Side-chain swaps in an antibody Fv against an Amycolatopsis anti-sigma factor antagonist

Target, the anti-sigma factor antagonist from Amycolatopsis: MSQPPGSLKLETTWPQDGLAVVVVGGDLDMLTAPRLRGVLDELLARSPKAIVVDLTSVEFLGSAGLAALMRAHEQAGDVRLRIVAPAREVHRAFTVTGLDEVLALYPTREAALTAV

Starting Fv, numbered sequentially along the heavy (H:) and light (L:) chains, whose prefixes set its residues apart from the target's: VH: EVQLQQSGPELVQPGASVKISCKTSGYTITDFAIHWVKQSHGKSLEWIGGILDGLGYTSYKQSFKDKATLTVDKSSSTAYMELNSLTSEDSAVYYCATGGGPYWGQGTLVTVSA VL: DILLTQSPAILSVSPGERVSFSCRASQSLYKRLHWFQQRINGSPRLLIEYASYRLSGIPSRFSGSGSGTDFTLTINSVESEDIADYYCQQLLTKPKTFGSGTKLEIK

Predicted starting complex, target first:
């Protein structure tokens, strides 16, 4: 059965103590971004060392998705928020808005996981 | 569709300040970044900084932190760059551009005369 | 800061020749490298984004290739209107540095 258009997939893993990875797939738009926001709010409440948001499987990244990431950035405190944005269209969304000036972007999950 | 129209050339004395405008149309200036680039005569392009006014963020290349100030006037859809304490090394063409570079202003020549 | 080294500084070719421009980065950019053309007295013009994506309106004789640290812009058959300076720019990290440029001359 094919996946419905506009669906969002979220999977959270903890590959190390204090290091959360949120794997995001599908569309981040006005309908779906609140789910990502909720996951990020819950993770931030646990005060991990870092949260990696992996956008490798994101098909569409709209302004609502960008806003959810910016909210997490503003609320992060000492938590390091790292964004994996390998695809051209996804990375371009950050470049066009200028959010690549603010958010810590990584071209691969490996780069984000090994960042200091 | 997207157009960036810069203010005209400036001839200024050392020690003065200048404010270059970049009027945008077809572009939501508060939600998208405007970048500024310097090009001295016969030399390469040098990124100065960028402004994303809607989120209150600006960024500068370290060498320009004390030289340039980036602002936006939302009501006129105009970005500005102010250059202070001008010296002959500041004589250049200055460009504004959209994020990633698909649209550029026509450039503003600043000449600092001795 | 990421250093972009463009070579050679000047390319001198005859009309119709194939020409290639080199841009080498001091660290991997993956594909976060753009190419610009600047004609005399003109503004920079984006030709290629993300190493190989040619923008709408750019003639098909322009192409880009590479990833990591080595990138190439190619003009398959140079025309007189291609006389210009060509710059690469990295978009991996701040400051978003440009290369030193390569000047294309027609013999």
């Amino acid at each position: 059965m094919s996946q419905p258009p506009g669906s969002l997939k979220l999977e959270t893993t903890w590959p190390q103590d204090g290091l959360a990875v949120v794997v995001v797939g599908g569309d981040l738009d006005m309908l779906t971004a609140p789910r990502l926001r909720g996951v990020l709010d819950e993770l931030l409440a646990r005060s991990p060392k870092a949260i990696v948001v992996d956008l490798t499987s994101v098909e569409f990244l709209g302004s609502a998705g960008l806003a959810a990431l910016m909210r997490a950035h503003e609320q992060a405190g000492d938590v390091r928020l790292r964004i994996v944005a390998p695809a051209r269209e996804v990375h371009r969304a950050f470049t066009v808005t200028g959010l690549d000036e603010v958010l810590a972007l990584y071209p691969t999950r490996e780069a984000a996981l090994t960042a200091v | 569709e997207v157009q960036l129209q810069q203010s005209g050339p400036e001839l200024v004395q050392p020690g003065a300040s200048v404010k270059i405008s970049c009027k945008t149309s077809g572009y939501t200036i508060t939600d998208f970044a405007i970048h500024w680039v310097k090009q001295s005569h016969g030399k390469s392009l040098e990124w100065i900084g960028g402004i994303l006014d809607g989120l209150g963020y600006t960024s500068y290349k370290q060498s320009f932190k004390d030289k340039a100030t980036l602002t936006v006037d939302k009501s006129s859809s105009t970005a500005y760059m102010e250059l202070n304490s001008l010296t002959s090394e500041d004589s250049a063409v200055y460009y504004c551009a959209t994020g990633g570079g698909p649209y550029w202003g026509q450039g503003t020549l600043v000449t600092v005369s001795a | 800061d990421i250093l972009l080294t463009q070579s050679p500084a000047i390319l001198s070719v005859s009309p119709g020749e194939r020409v290639s421009f080199s841009c080498r980065a001091s660290q991997s950019l993956y594909k976060r490298l753009h190419w610009f053309q600047q004609r005399i007295n003109g503004s920079p013009r984006l030709l290629i984004e993300y190493a190989s994506y040619r923008l709408s309106g750019i003639p098909s004789r322009f192409s880009g290739s590479g990833s990591g640290t080595d990138f190439t812009l190619t003009i398959n058959s140079v025309e007189s209107e291609d006389i210009a300076d060509y710059y690469c720019q990295q978009l991996l990290t701040k400051p978003k540095t440009f290369g030193s440029g390569t000047k294309l001359e027609i013999k």

All structures and binding effects here are model predictions, and experiments might show otherwise.

Mutant 1. When H:L52V and L:K94R were made together, predicted binding went up. In CDR-H2, H:Leu52 had rested against target Gly98 and Leu99, and the shorter valine reached only Gly98. In CDR-L3, arginine kept the lysine's positive charge, its packing against Glu101 and its hydrogen bond to that residue's backbone. These contacts did not explain the gain, and neither swap could be credited alone. Both entered the parent sequence, the best design so far.

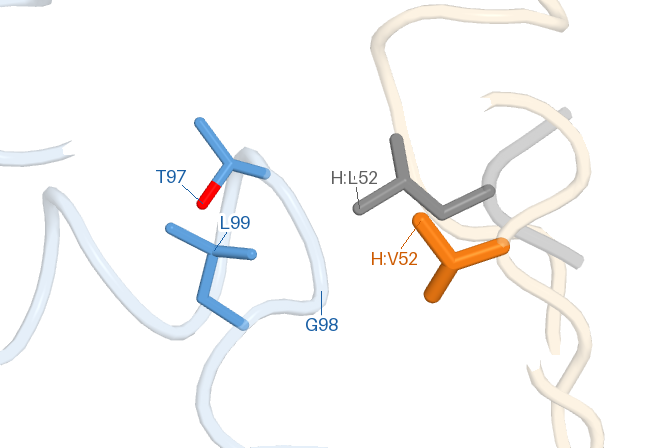
H:L52V beside target Thr97, Gly98 and Leu99, with the old side chain gray, the new one orange and target residues blue. These views use one predicted model apiece and draw its polar contacts as dashes; some don't hold up in repeat predictions, and the text doesn't count them.

Mutant 2. The predicted effect of H:G100H with L:Y50N was severely detrimental, and no reliable complex emerged. L:Tyr50 in CDR-L2 had lain against helical Arg88, His91 and Arg92, hydrogen-bonding to His91 and the Arg92 backbone. Asparagine probably could not cover that surface, while histidine may have crowded CDR-H3 where H:Gly100 grazed Thr95. The pair was dropped.

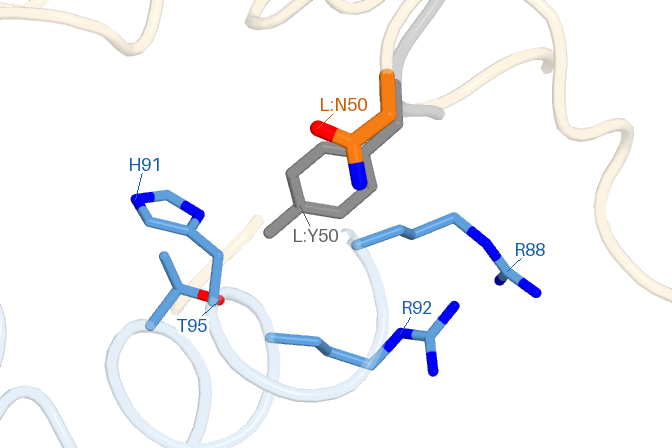
L:Y50N overlaid on the parent pose, near target Arg88, His91, Arg92 and Thr95.

Mutant 3. The variant with L:R94F and L:K96Q had far lower predicted affinity than the parent sequence and could not be placed with confidence. L:Lys96 had formed salt bridges with Asp100 and Glu101, with L:Arg94 also gripping Glu101. Removing both positive charges from CDR-L3 plausibly left this acidic patch without a partner.

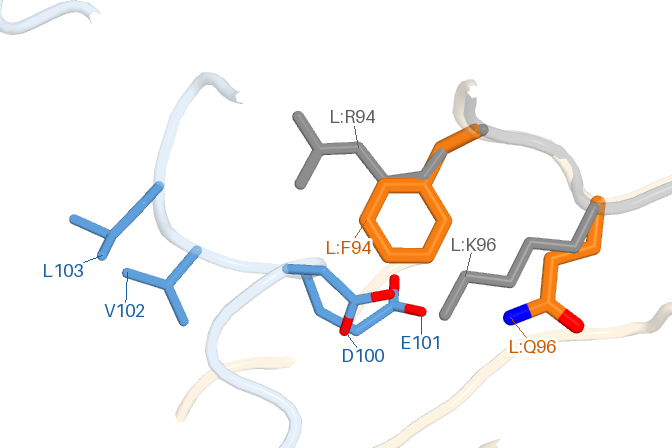
L:R94F and L:K96Q overlaid on the parent pose, by target Asp100, Glu101 and Val102.

Mutant 4. With L:L92E and L:R94F, modelled binding fell steeply and the pose became uncertain. L:Leu92 had made a nonpolar contact with Pro107, whose ring offers a carboxylate no partner. Phenylalanine again removed the side chain that hydrogen-bonded to Glu101. Keeping L:Lys96 was not enough, though either swap could have done the damage.

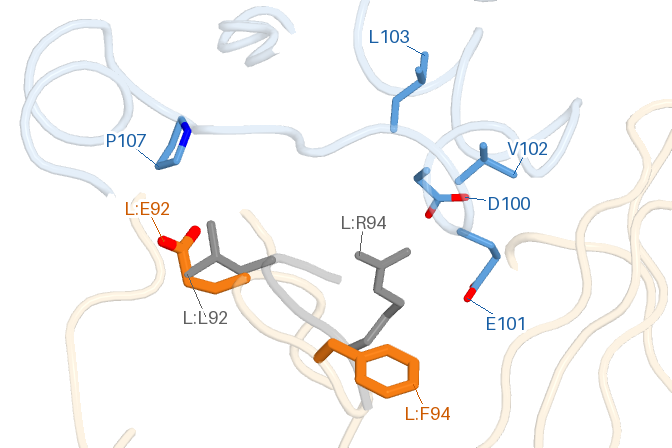
L:L92E and L:R94F overlaid on the parent pose, near target Glu101 and Pro107.

Mutant 5. On its own, H:G99D was predicted to be highly detrimental, leaving no trustworthy pose. This CDR-H3 glycine had only brushed Thr95 and Val96, so its value probably lay in its small size or backbone flexibility. Aspartate also risked repulsion from the target's Asp100 and Glu101.

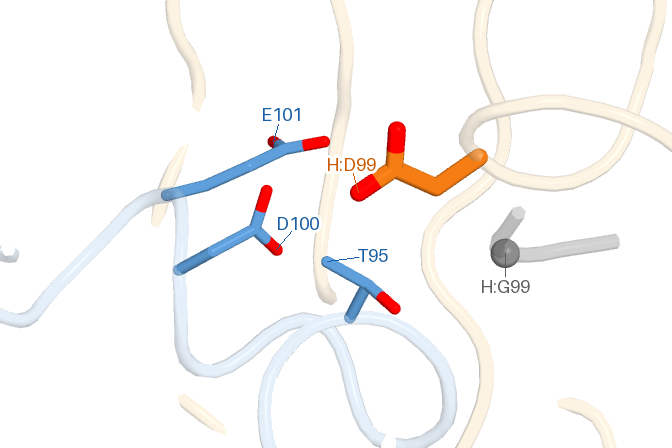
H:G99D with target Thr95, Asp100 and Glu101.

Mutant 6. Carrying H:L55P and L:Y50T, this variant ranked far below the parent sequence in predicted affinity and had no dependable binding geometry. H:Leu55 had touched Met70 and Leu99, and proline may have distorted CDR-H2. Threonine kept a hydroxyl at L:50 but lacked the ring that had carried it out to the target helix.

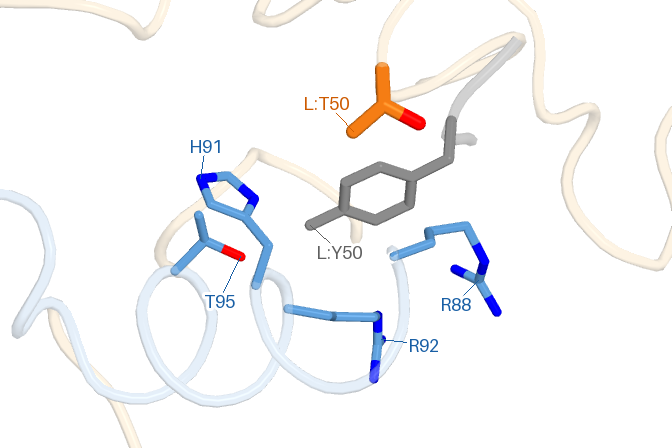
L:Y50T facing target Arg88, His91, Arg92 and Thr95.

Mutant 7. Making L:E49W and L:K96N sent predicted binding sharply down, with no credible complex. L:Glu49, a framework residue, had paired with Arg88 and Arg92, just as L:Lys96 had with Asp100 and Glu101. Neutral replacements could form neither set of salt bridges, a likely reason for the loss.

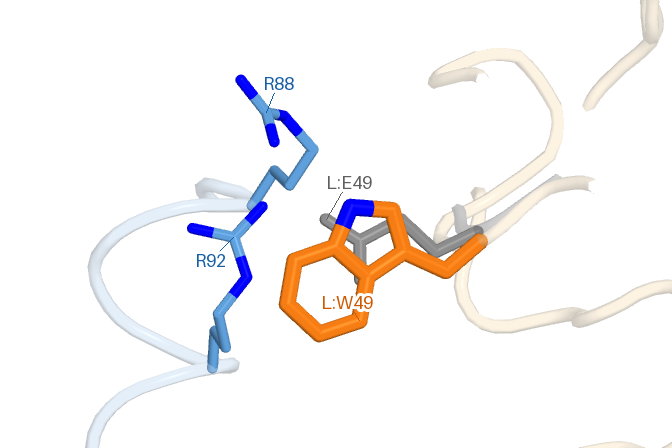
L:E49W overlaid on the parent pose, beside target Arg88 and Arg92.

Mutant 8. The computed effect of H:H35R with L:Y50Q was strongly harmful, and the binding mode was unresolved. H:His35 in CDR-H1 had sat against Glu101, where arginine suited the charge but may have been too long. Glutamine could hydrogen-bond but lacked tyrosine's flat face. Every replacement of L:Tyr50 so far had fared badly, although always alongside another swap.

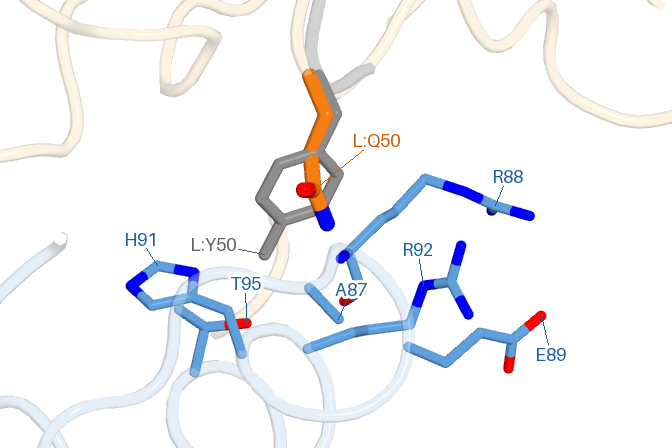
L:Y50Q overlaid on the parent pose, near target Arg88, His91 and Arg92.

Mutant 9. The H:G99L, L:Y30F variant showed much lower modelled affinity and no convincing pose. In CDR-L1, L:Tyr30 had leaned on Pro107 and Thr108, and phenylalanine removed only its hydroxyl. Leucine beside Thr95 and Val96 was the likelier culprit: aspartate there had been enough to lose the pose, and limited room would account for both results.

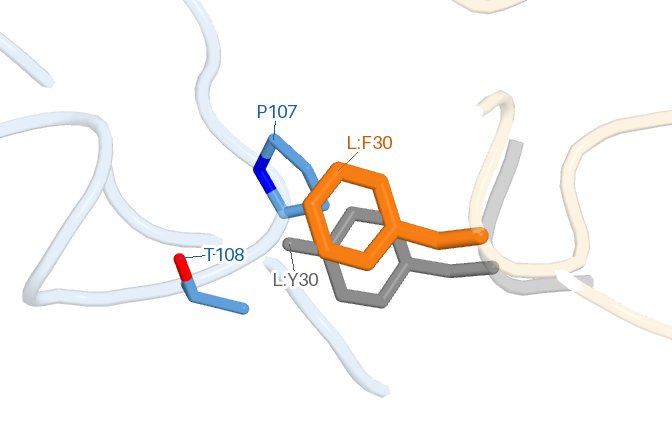
L:Y30F next to target Pro107 and Thr108.

Mutant 10. After H:F32H and L:Y53M, predicted binding stayed about level. Histidine in CDR-H1 still met Val96 and methionine in CDR-L2 still met Arg88, suggesting that these contacts did not need the original rings. Elsewhere, the H:Ser59 hydrogen bond to Glu101 and the L:Glu49 salt bridge to Arg88 disappeared. The parent sequence was retained.

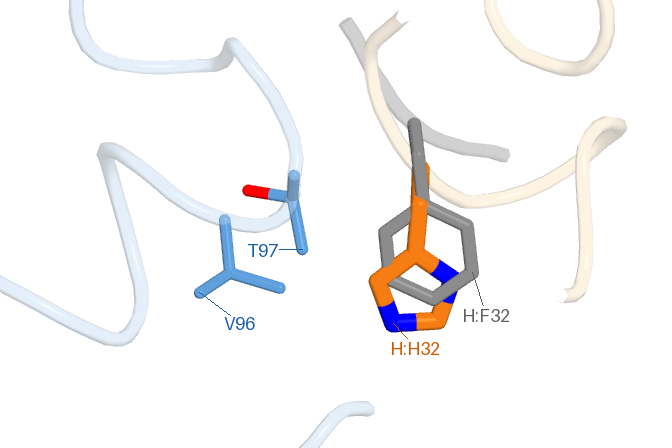
H:F32H against target Val96 and Thr97.

Mutant 11. Little effect on affinity was expected from the modelled pair H:V52I and H:L55I. H:Ile52 touched Gly98 as valine had, while H:Ile55 drew back to the fringe of Met70 and Leu99. This part of CDR-H2 seemed tolerant of reshaped aliphatic side chains, but neither swap was kept.

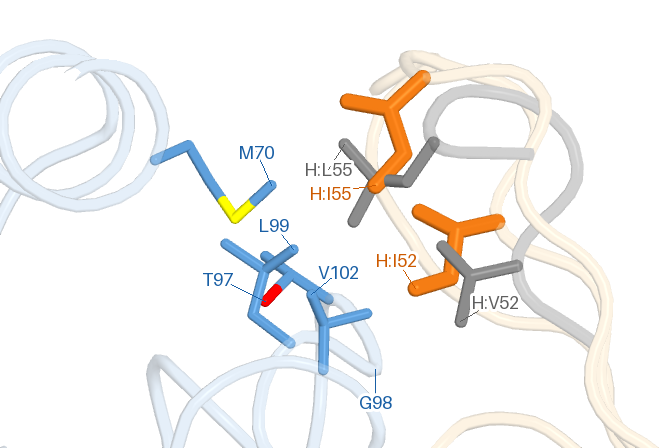
H:V52I and H:L55I near target Met70, Gly98 and Leu99.

Mutant 12. Predicted affinity for the variant with H:G99T and L:K96G was far below that of the parent sequence, and its placement was unreliable. Threonine added a branched side chain where glycine had skimmed Thr95 and Val96, and deleting the lysine side chain removed the salt bridges to Asp100 and Glu101. Either change might have sufficed.

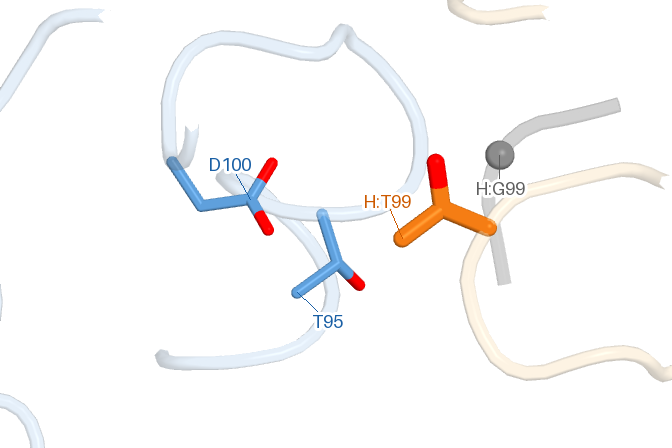
H:G99T beside target Thr95 and Asp100.

Mutant 13. When L:R32F was combined with L:E49W, computed binding dropped heavily and no firm pose was found. L:Arg32 in CDR-L1 had hydrogen-bonded to the Ala85 backbone and pressed against His91 and Pro107. Phenylalanine could not make that bond, and tryptophan again removed the charge facing Arg88 and Arg92. Their separate costs could not be told apart.

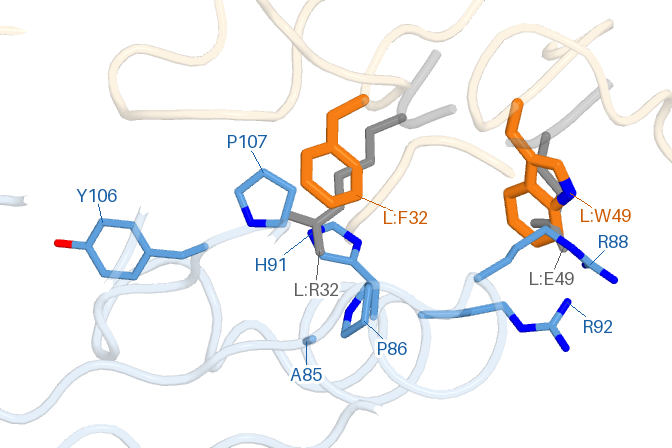
L:R32F and L:E49W among target Ala85, Arg88, His91, Arg92 and Pro107.

Mutant 14. The predicted effect of L:Y53D was detrimental. Aspartate kept tyrosine's contact with Arg88 and added a salt bridge to it, but L:Glu49 lost its own bridge to that arginine, and H:Tyr57 lost its packing and hydrogen bond with Glu101. The neighboring carboxylates may have competed for one partner, so the new salt bridge replaced an existing one. The swap was discarded.

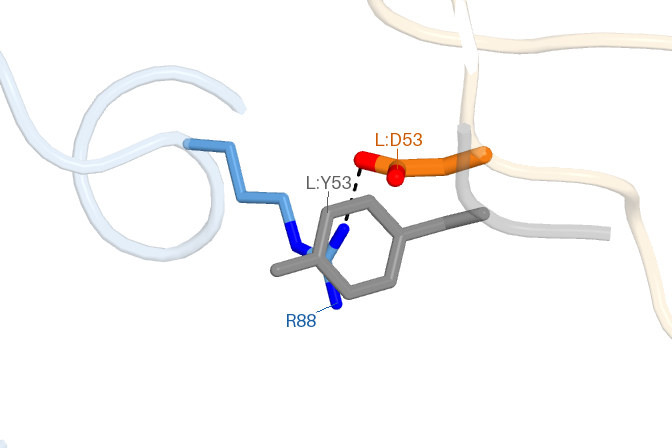
L:Y53D beside target Arg88.

Mutant 15. The L:R32W variant had far higher predicted affinity than the parent sequence. Tryptophan gave up arginine's hydrogen bond to Ala85, kept His91 and Pro107, and reached Leu105 and Tyr106 as well. L:Tyr30 also gained contact with Pro86. The broad indole probably covered this largely nonpolar patch better than a flexible, charged chain. That cast more suspicion on L:E49W in mutant 13, although phenylalanine need not behave like tryptophan. L:Trp32 joined the parent sequence.

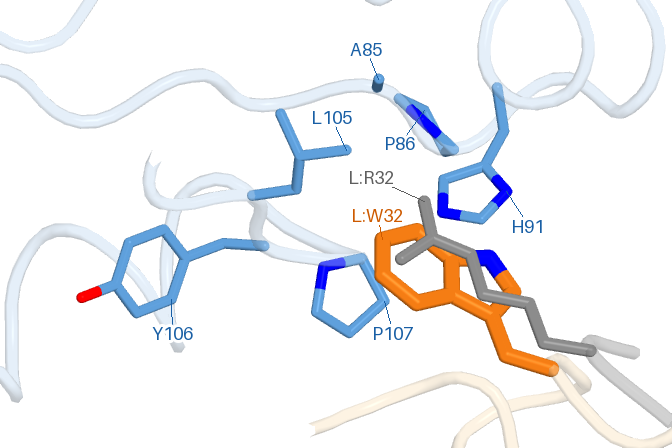
L:R32W with target Ala85, Pro86, His91, Leu105, Tyr106 and Pro107.

Mutant 16. With H:G100A, predicted binding went down. Alanine, like glycine, only grazed Thr95, while H:Leu55 lost contact with Met70. Even a methyl group may have nudged the heavy chain or strained CDR-H3, which would also fit the result for histidine in mutant 2. Glycine stayed.

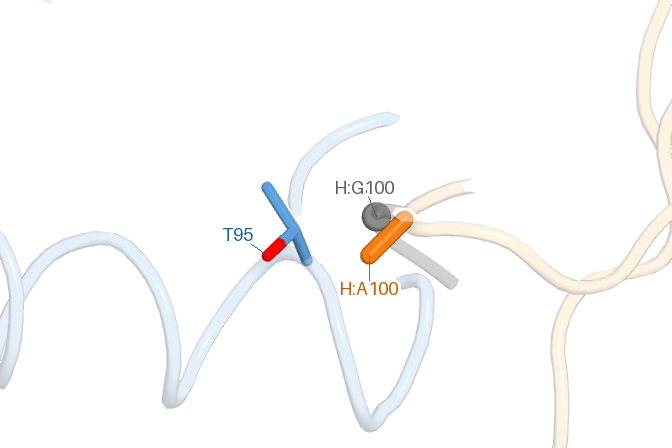
H:G100A near target Thr95.

Mutant 17. For L:Y53H, the predicted effect on affinity was roughly nil. Histidine still lay against Arg88 and added a hydrogen bond to it. H:Tyr57 picked up Met70 but lost its contacts with Glu101, so their loss alone was unlikely to explain mutant 14. Position L:53 appeared to accept varied neutral side chains, and the parent sequence kept tyrosine.

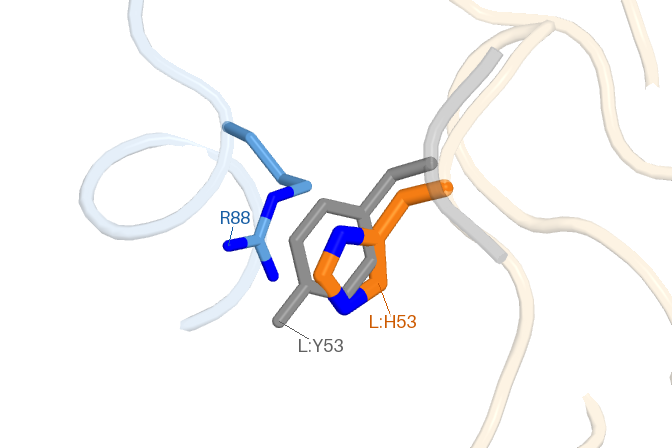
L:Y53H beside target Arg88.

Mutant 18. The variant with H:Y57T and L:L92Y had higher predicted affinity. In CDR-H2, H:Tyr57 had packed against Glu101 and Val102 and hydrogen-bonded to the Glu101 backbone, whereas threonine just skimmed Val102. L:Tyr92 took over leucine's contact with Pro107, and aromatic rings often sit well on proline. H:Ser59 gained packing with Glu101 and L:Leu91 with Thr95, while L:Arg94 lost a salt bridge to Glu101 and a hydrogen bond to the Asp100 backbone. These mixed changes singled out neither swap, and both were kept.

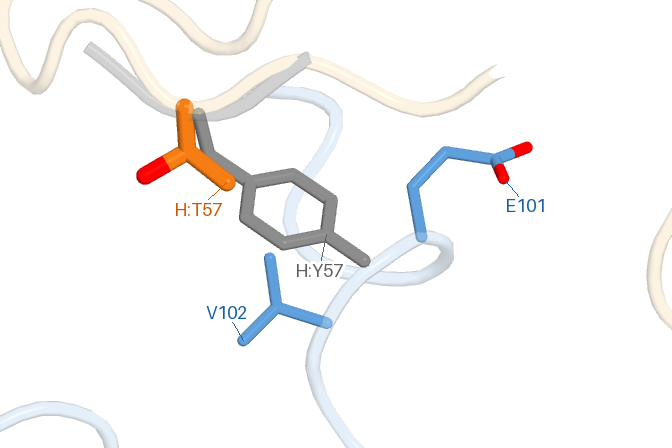
H:Y57T by target Glu101 and Val102.

Mutant 18 was the best design overall, with H:L52V, H:Y57T, L:R32W, L:L92Y and L:K94R. It had a confidently modelled interface and far better predicted binding than the starting Fv.

Its sequence: VH: EVQLQQSGPELVQPGASVKISCKTSGYTITDFAIHWVKQSHGKSLEWIGGIVDGLGTTSYKQSFKDKATLTVDKSSSTAYMELNSLTSEDSAVYYCATGGGPYWGQGTLVTVSA VL: DILLTQSPAILSVSPGERVSFSCRASQSLYKWLHWFQQRINGSPRLLIEYASYRLSGIPSRFSGSGSGTDFTLTINSVESEDIADYYCQQLYTRPKTFGSGTKLEIK

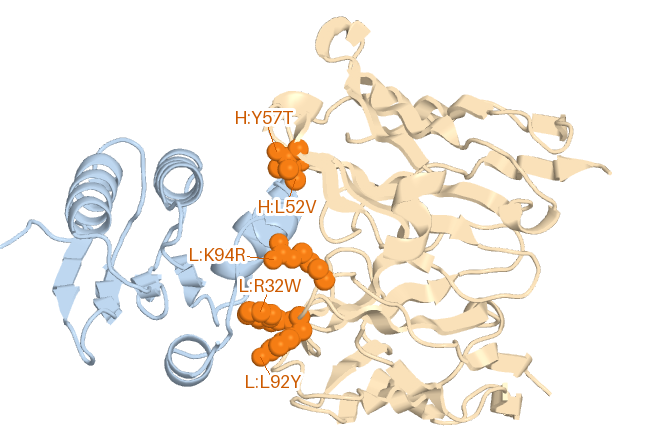
The whole final complex, with the target pale blue, the binder pale orange and side chains that differ from the start as orange spheres.

Against this target, the predictions favored broad aromatic packing on the surface around Pro107. The clearest evidence was tryptophan at L:32, spanning His91, Leu105, Tyr106 and Pro107, with tyrosines at L:30 and L:92 alongside it. They also favored matched charges: L:Glu49 opposite Arg88 and Arg92, and L:Lys96 and L:Arg94 at the acidic Asp100 and Glu101, with the H:Ser59 hydroxyl bonding to Glu101. L:Tyr50 supplied both a ring and hydrogen bonds along the His91 helix. Support for keeping L:49, L:50, L:94 and L:96 came from double swaps, so their individual weights remained uncertain.

The models preferred glycine at H:99 and H:100, close to Thr95, and allowed more freedom at H:32, H:52, H:55 and L:53, where conservative or neutral replacements were tolerated, and at H:57, where a small threonine served. They argued against adding side chains to those CDR-H3 glycines, neutralizing the charged pairs, shrinking L:Tyr50, or placing a second acid beside L:Glu49 at L:53.